Student: The target is a HlyU family transcriptional regulator from Neptunomonas: MSIINILTSLFSTKESREKNYQTEQYKGYVITAQPLSENGQYRINGTVTKDELSHNFIRADQFPSEALCQQETFRKAKLLIDQQGDSLFN

The starting binder is a nanobody: EVQLVESGGGVVQPGGSLRLSCAASGFTISHRFMYWYRQAAGIERELIATIISEVLKEYVDSVKGRFTISRDNSENTMYLQMNSLRAEDTGLYYCARRKGLGTDEMYWGQGTLVTVSS

Co-folded model of the target and the binder:
Amino acid sequence: MSIINILTSLFSTKESREKNYQTEQYKGYVITAQPLSENGQYRINGTVTKDELSHNFIRADQFPSEALCQQETFRKAKLLIDQQGDSLFN
Amino acid sequence: EVQLVESGGGVVQPGGSLRLSCAASGFTISHRFMYWYRQAAGIERELIATIISEVLKEYVDSVKGRFTISRDNSENTMYLQMNSLRAEDTGLYYCARRKGLGTDEMYWGQGTLVTVSS
């Protein structure tokens, strides 16, 4: 598997759906939502990437559905990007 | 200077386990994509695992469910836990980091040898 294929797989959502990975591009960053299943609920967990750099974030918030958790994960990631930009990778 | 040093290779029977280490210096691994490759005799290096973040990792099908990539950011060290080893897993194992976006150039370690034999 080439480096290009890994990046393509990461940015493609088809296989990510089976592994609870959904992605969204925002201001040159890629956001990957990775809800954590805990006790029948979903906790916010995500990764912001750019230029083979990454920042993982987890929050205390829990939601009854995976889709709602994904939506909130994307929203919080966009706030982080707006507030910190590349400083996320410090 | 970027340096990567692999360790933990050895001889193991089929079905056995090994844990490889990749000690990094010259950069901080906690925010960088990191890779494990392997190379069997007479074959090109094969990418087998990628760590993007603590919770976002990719593996080739031949090692899925048997190998786990991880890292300890406080020790600036990446790991590859290899379980249920098979003869076809024999080879030199390298950790790697891409030098820059849009290039195939990599920083490589010197490799650590894994031999799976009965």
């Amino acid at each position: 598997m080439s480096i290009i294929n890994i990046l393509t797989s990461l940015f493609s959502t088809k296989e990510s759906r089976e592994k609870n990975y959904q992605t969204e591009q925002y201001k040159g960053y890629v956001i990957t939502a990775q809800p954590l299943s805990e006790n029948g609920q979903y906790r916010i967990n995500g990764t912001v990437t750019k230029d083979e750099l990454s920042h993982n974030f987890i929050r205390a918030d829990q939601f009854p559905s995976e889709a709602l958790c994904q939506q909130e994960t994307f929203r919080k990631a966009k706030l982080l990007i707006d507030q910190q930009g590349d400083s996320l990778f410090n | 200077e970027v340096q990567l040093v692999e360790s933990g290779g050895g001889v193991v029977q089929p079905g056995g386990s090994l844990r490889l280490s990749c000690a990094a210096s010259g950069f901080t691994i906690s925010h960088r994509f990191m890779y494990w490759y392997r190379q069997a005799a007479g074959i090109e290096r094969e990418l087998i695992a990628t760590i993007i973040s603590e919770v976002l990792k990719e593996y080739v099908d031949s090692v899925k469910g048997r190998f786990t990539i991880s890292r300890d950011n406080s020790e600036n060290t990446m790991y590859l836990q290899m379980n249920s080893l098979r003869a076809e897993d024999t080879g030199l194992y390298y950790c790697a980091r891409r030098k820059g976006l849009g290039t195939d150039e990599m920083y490589w370690g010197q490799g650590t040898l894994v031999t799976v034999s009965s």

What does the site look like?

Tutor: It combines target strands, which carry Thr47, Thr49 and Ser54, a loop holding Asp51 and Glu52, and a hydrophobic N-terminal helix with Ile3, Ile6 and Leu10. In the binder's CDR1, His31 and Phe33 pair backbone to backbone with target Ser54 and Glu52. CDR2 lies against target Gln34 and Thr47, and CDR3 reaches the acidic loop.

Numbering is sequential along each chain, without an antibody scheme. Every structure and every effect on binding here comes from computation rather than experiment.

Student: For binding, is the nanobody with p.Phe33Leu and p.Ser53Ala an upgrade or a downgrade?

Tutor: A large predicted downgrade from the baseline, meaning the best design so far. Binder Phe33 rests against target Thr49 and Glu52, while binder Ser53 hydrogen-bonds to target Thr47. The variant has no reliable placement. Losing the ring or the hydroxyl could be responsible.

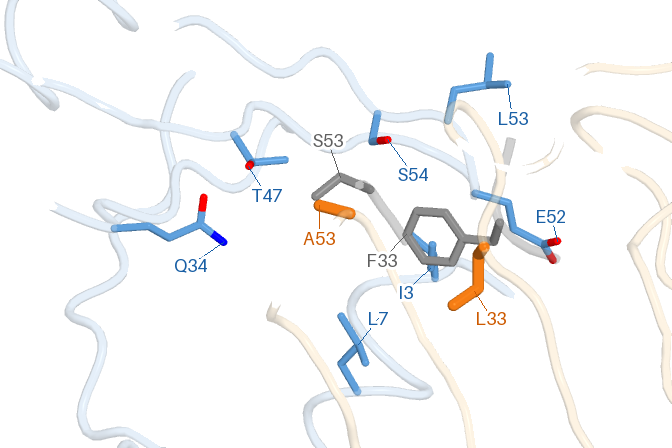
Binder p.Phe33Leu and p.Ser53Ala, with old side chains gray, new ones orange, and target residues including Thr47 and Glu52 blue. Each close-up shows one of several predicted models, with close polar atoms joined by dashes; some don't hold up in repeat predictions, and the text doesn't count them.

Student: Suppose p.Ile52Thr and p.Val55Arg are present. Is it a poorer binder?

Tutor: Yes, it is predicted to be much poorer. Binder Ile52 and Val55 make backbone hydrogen bonds to target Ser54 and Gln34. Such bonds can survive mutation, but no dependable pose emerges, so the new side chains may disturb how CDR2 sits.

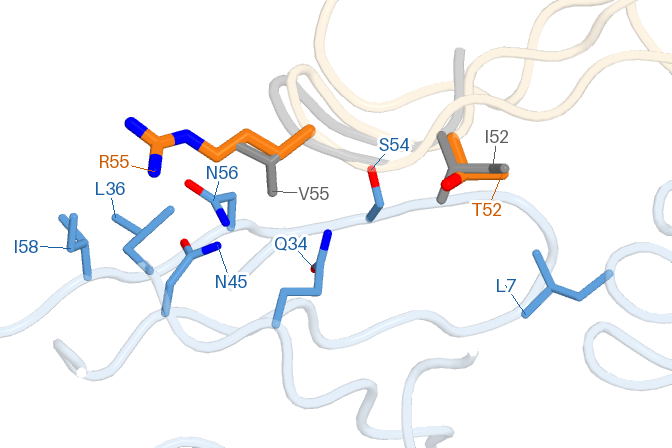
Binder p.Ile52Thr and p.Val55Arg with target Gln34, Asn45, Ser54 and Asn56.

Student: Tighter or looser binding after p.Arg32Tyr and p.Tyr35Arg?

Tutor: Looser, as modelled. Binder Arg32 only grazes the target, whereas binder Tyr35 touches and hydrogen-bonds to target Glu52. Arginine might seem a natural partner for that glutamate, but the complex is too uncertain to show any salt bridge.

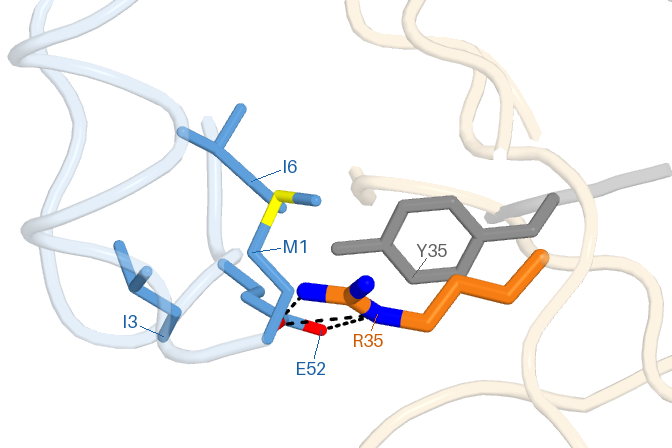
Binder p.Tyr35Arg with target Ile3, Ile6 and Glu52.

Student: What do p.His31Asn, p.Phe33Leu and p.Arg98Tyr do to binding?

Tutor: They are expected to weaken it sharply. Binder His31 leans on target Phe89, and binder Phe33 and Arg98 both meet target Glu52, the arginine through a salt bridge. Tyrosine cannot supply that charge, but with three mutations and no settled pose, the cause stays open.

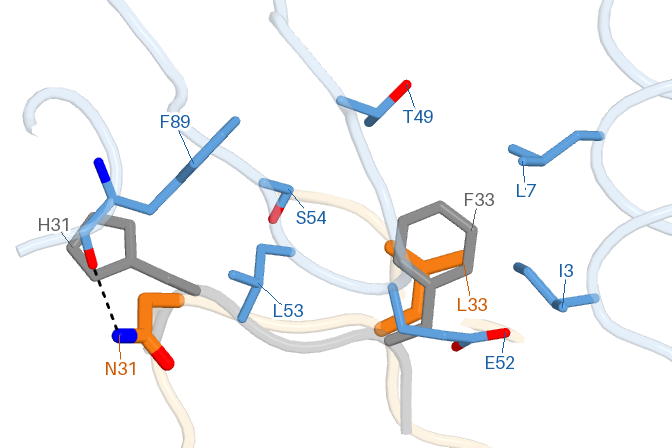
Binder p.His31Asn and p.Phe33Leu with target Glu52, Ser54 and Phe89.

Student: Verdict on p.Ser30Arg with p.Tyr35Trp?

Tutor: Neutral in the prediction, so neither is kept. Binder position 30 skims target Ser54 either way. Binder Trp35 trades tyrosine's contacts with target Glu52 for packing against target Ile6. Elsewhere, binder Glu58 gains target Phe11 and binder Leu56 loses target Thr47, so gains and losses may cancel.

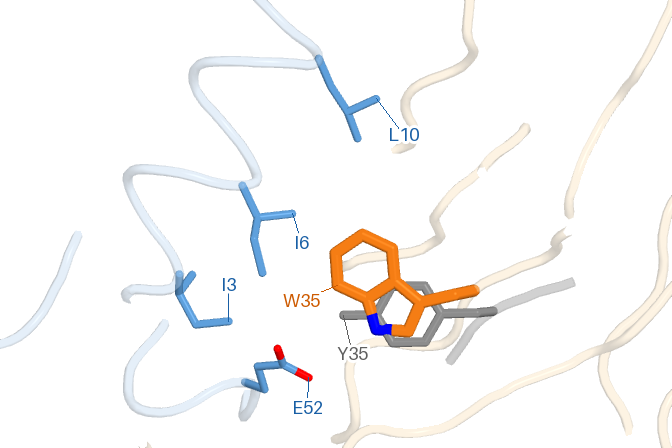
Binder p.Tyr35Trp with target Ile6 and Glu52.

Student: Is p.Phe33Asp with p.Thr50Ile an upgrade or a downgrade?

Tutor: A steep computed downgrade. Aspartate puts a negative charge where the binder's ring meets target Glu52, so repulsion is plausible. Binder Thr50 only brushes target Ile6, and without a trustworthy pose, isoleucine's effect there is unknown.

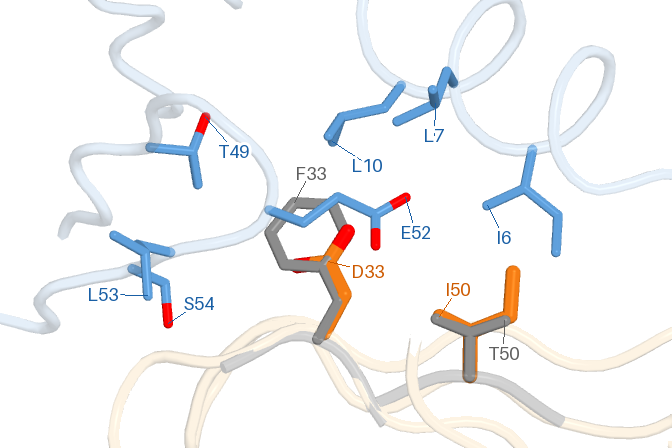
Binder p.Phe33Asp and p.Thr50Ile, laid onto the baseline pose, with target Ile6, Thr49 and Glu52.

Student: Suppose it carries p.His31Asp and p.Leu101His. Does it bind more poorly?

Tutor: Yes, according to the prediction. Binder His31 contacts target Phe89, and binder Leu101 contacts target Asp51. The variant's placement is unclear, though a small charged aspartate may be a poor neighbour for the aromatic ring.

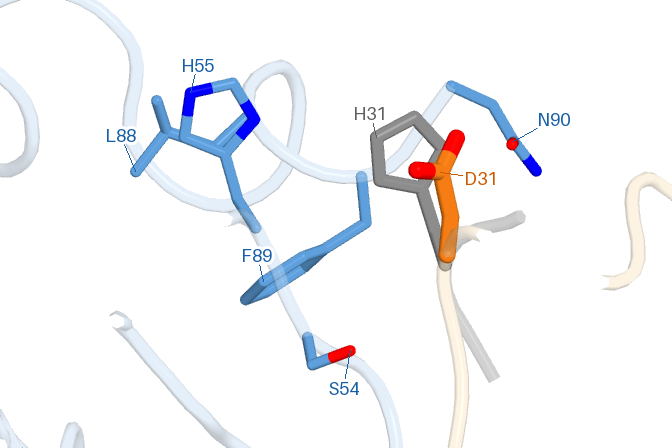
Binder p.His31Asp with target Ser54, Phe89 and Asn90.

Student: Tighter or looser after p.Arg98Lys and p.Met106Phe?

Tutor: Neither, really, as computed, so the baseline stays. Binder Lys98 preserves arginine's packing and salt bridge with target Glu52, suggesting that either positive side chain serves. Neither residue at binder position 106 touches the target consistently.

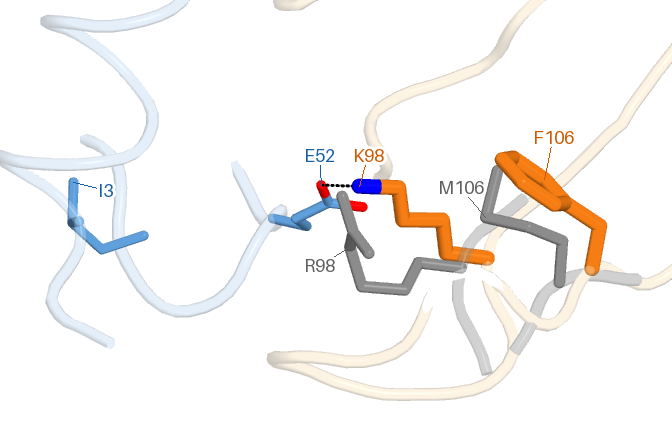
Binder p.Arg98Lys and p.Met106Phe with target Ile3 and Glu52.

Student: What do p.Phe33Trp and p.Arg98Leu do?

Tutor: They greatly weaken predicted binding. Both original residues contact target Glu52, and the variant finds no convincing pose. Leucine cannot form the salt bridge, and tryptophan may crowd the neighbouring backbone pairing.

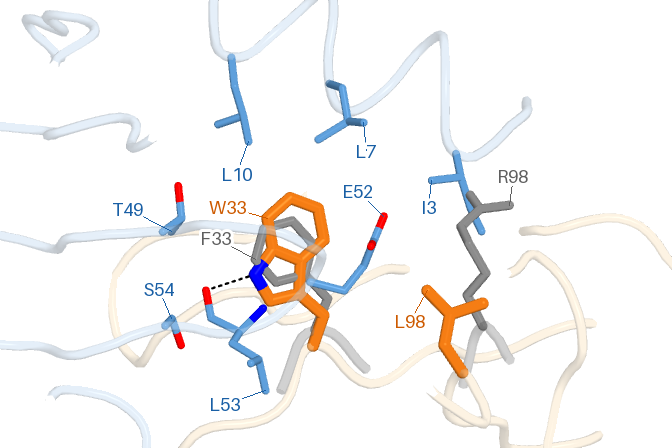
Binder p.Phe33Trp and p.Arg98Leu with target Thr49 and Glu52.

Student: Verdict on p.Phe33Ile with p.Arg98Lys?

Tutor: Beneficial in the model, and both enter the baseline. Binder Ile33 keeps the backbone bond and packing with target Glu52 but gives up target Thr49, while binder Lys98 retains the salt bridge. Lysine's appearance in a neutral round hints that isoleucine matters more, perhaps because its branched shape favors an extended backbone. The contacts alone do not explain the gain.

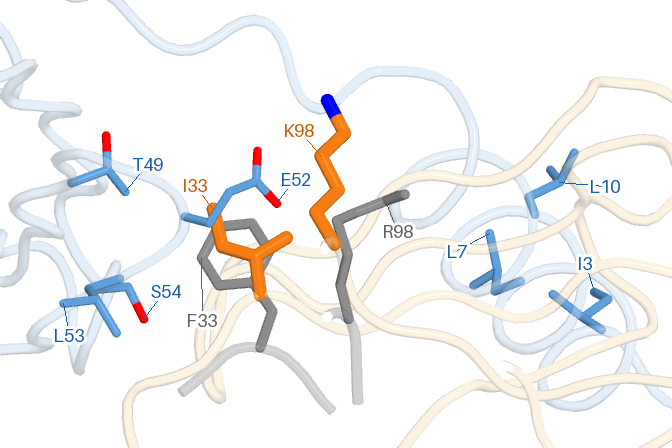
Binder p.Phe33Ile and p.Arg98Lys with target Thr49, Glu52 and Leu53.

Student: Is adding p.Tyr35Trp and p.Leu101Phe an upgrade or a downgrade?

Tutor: A predicted downgrade. Binder Trp35 again exchanges the hydrogen bond to target Glu52 for contact with target Ile6, and binder Phe101 meets target Asp51 as leucine does. The binder shifts, gaining contacts with target Ile3, Leu7 and Leu10, so extra hydrophobic contact apparently is not enough. Since Trp35 also occurs in a neutral round, it cannot simply take the blame.

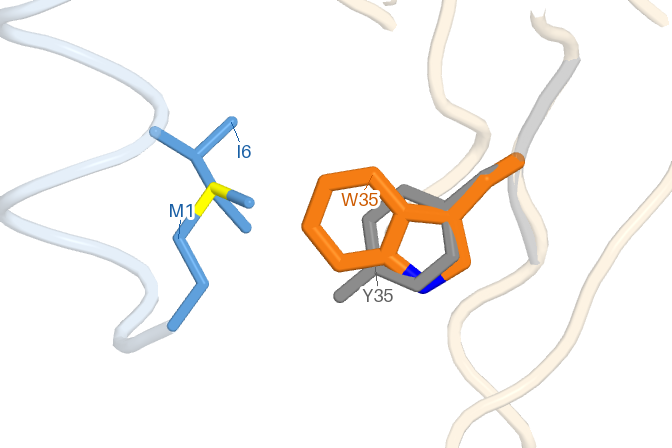
Binder p.Tyr35Trp with target Met1 and Ile6, the old binder laid onto the new pose.

Student: Suppose p.Ile52Asn, p.Val55Ser and p.Leu101His are present. A poorer binder?

Tutor: Yes, far poorer by prediction. In the baseline, these positions contact target Ser54, Gln34, Asn56 and Asp51, but the variant cannot be placed reliably. Both rounds that make binder Ile52 polar fare badly, suggesting that its hydrophobic bulk matters, though neither isolates it.

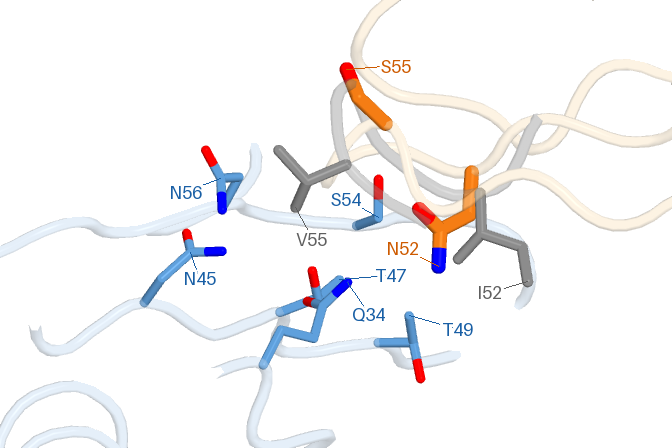
Binder p.Ile52Asn and p.Val55Ser, laid onto the baseline pose, with target Gln34, Ser54 and Asn56.

Student: Tighter or looser after p.Ile33Phe, p.Lys98Arg and p.Gly102Arg?

Tutor: Looser, as modelled. Binder Phe33 adds contacts with target Ile3, Ile6 and Thr49, binder Arg98 keeps the salt bridge, and binder position 102 has no lasting contact either way. These contacts do not account for the loss, but it agrees with the earlier preference for the binder's Ile33 and Lys98 pair.

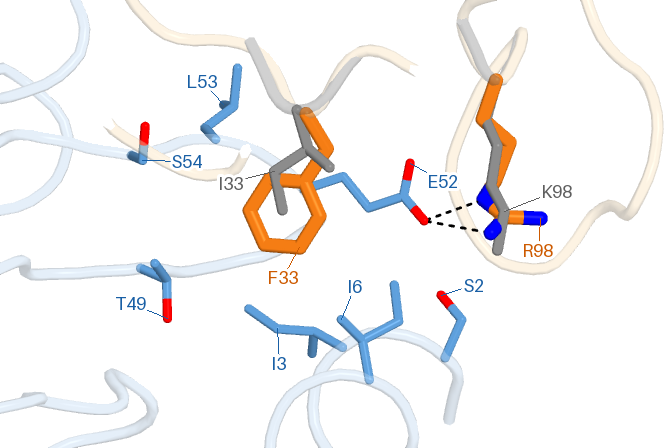
Binder p.Ile33Phe and p.Lys98Arg with target Ile3, Ile6, Thr49 and Glu52, the old binder laid onto the new pose.

Student: What do p.His31Ser, p.Arg32Lys and p.Ser53Tyr do to binding?

Tutor: They are predicted to weaken it severely, leaving no credible pose. The first removes the ring that meets target Phe89, the second alters a marginal contact, and the third may be too bulky where serine hydrogen-bonds to target Thr47.

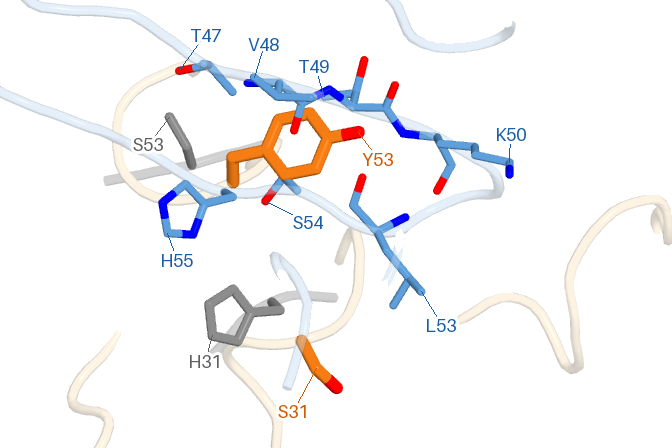
Binder p.His31Ser and p.Ser53Tyr, laid onto the baseline pose, with target Thr47, Thr49 and Ser54.

Student: Verdict on p.Val55Ser, p.Leu101Pro and p.Met106Asp?

Tutor: Beneficial, as computed, and all three carry forward. Binder Ser55 keeps the backbone bond to target Gln34 and adds hydrogen bonds to target Gln34, Asn45 and Asn56. A hydroxyl plausibly suits these amides, although it does not rescue the earlier variant carrying p.Ile52Asn. Binder Pro101 still meets target Asp51, and binder Asp106 has no stable contact. The pose shifts, with target Glu52 gaining packing from binder Tyr35 but losing binder Lys98, salt bridge included.

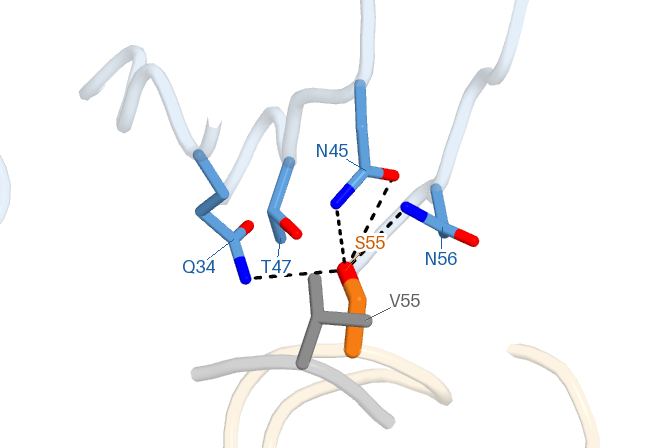
Binder p.Val55Ser with target Gln34, Asn45, Thr47 and Asn56.

Student: Is p.Lys57Phe with p.Glu58Tyr an upgrade or a downgrade?

Tutor: A predicted upgrade, and both join the baseline. Neither old residue holds a steady contact. Binder Tyr58 now lies against target Met1, Ile6 and Leu10, while binder Phe57 just grazes that leucine. The binder's framework Leu47 also gains target Met1 and Ile6. Covering this hydrophobic patch is a likely reason for the improvement.

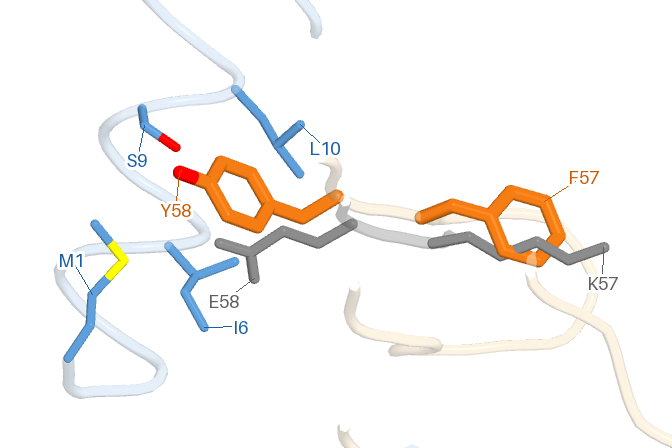
Binder p.Lys57Phe and p.Glu58Tyr with target Met1, Ile6, Ser9 and Leu10.

Student: Suppose p.Arg32Ser and p.Tyr35Leu are added. Is it a poorer binder?

Tutor: Yes, it is expected to be much poorer. Binder Tyr35 spans target Ile6 and Glu52, hydrogen-bonding to the latter, which leucine's side chain cannot do. Binder Arg32 makes little contact but might support its own loop. The pose is unresolved, and either loss could matter.

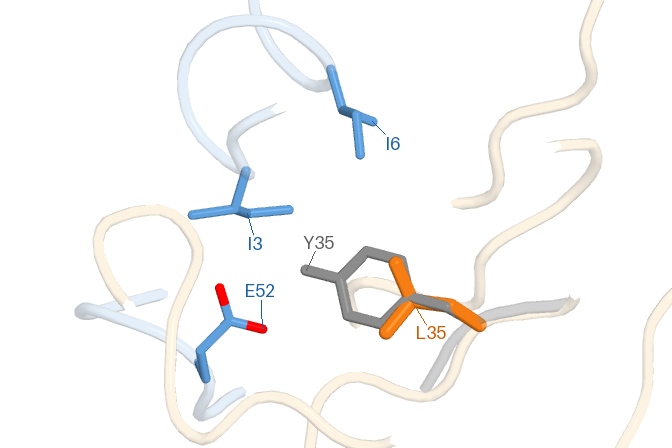
Binder p.Tyr35Leu, laid onto the baseline pose, with target Ile3, Ile6 and Glu52.

Student: Which design ranks highest overall?

Tutor: The one with p.Phe33Ile, p.Val55Ser, p.Lys57Phe, p.Glu58Tyr, p.Arg98Lys, p.Leu101Pro and p.Met106Asp. Its interface is confidently modelled, and its predicted binding is far better than the start's: EVQLVESGGGVVQPGGSLRLSCAASGFTISHRIMYWYRQAAGIERELIATIISESLFYYVDSVKGRFTISRDNSENTMYLQMNSLRAEDTGLYYCARKKGPGTDEDYWGQGTLVTVSS

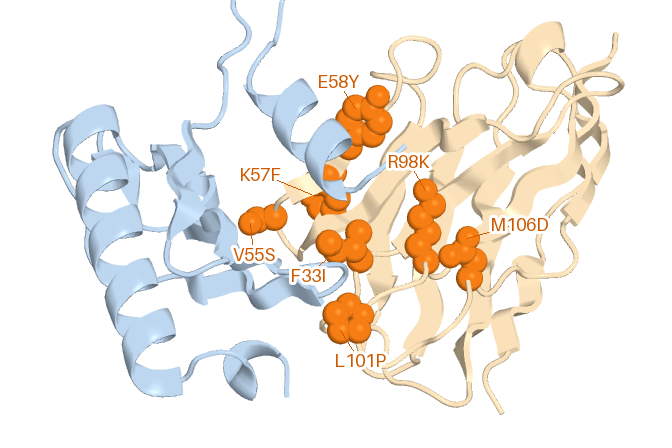
The whole final complex, with the target pale blue, the binder pale orange and side chains that differ from the start as orange spheres.

Student: So what does this target want from a binder?

Tutor: The predictions favor backbone pairing from binder His31 and Ile33 to target Ser54 and Glu52, with binder Tyr35 hydrogen-bonding to that glutamate. In CDR2, they favor small hydroxyl side chains at 53 and 55, facing target Thr47 and the amides of Gln34, Asn45 and Asn56. They also favor hydrophobic or aromatic binder residues, namely Leu47, Ile52, Leu56 and Tyr58, against the target's N-terminal helix.

They argue against variants with aspartate at binder position 31 or 33, leucine or tryptophan at 33, arginine or leucine at 35, polar residues at 52, or bulk at 53 or 55. Lysine or arginine looks safest at 98, although the top design lacks that salt bridge. Because every round combines mutations, each preference for a single position remains an inference.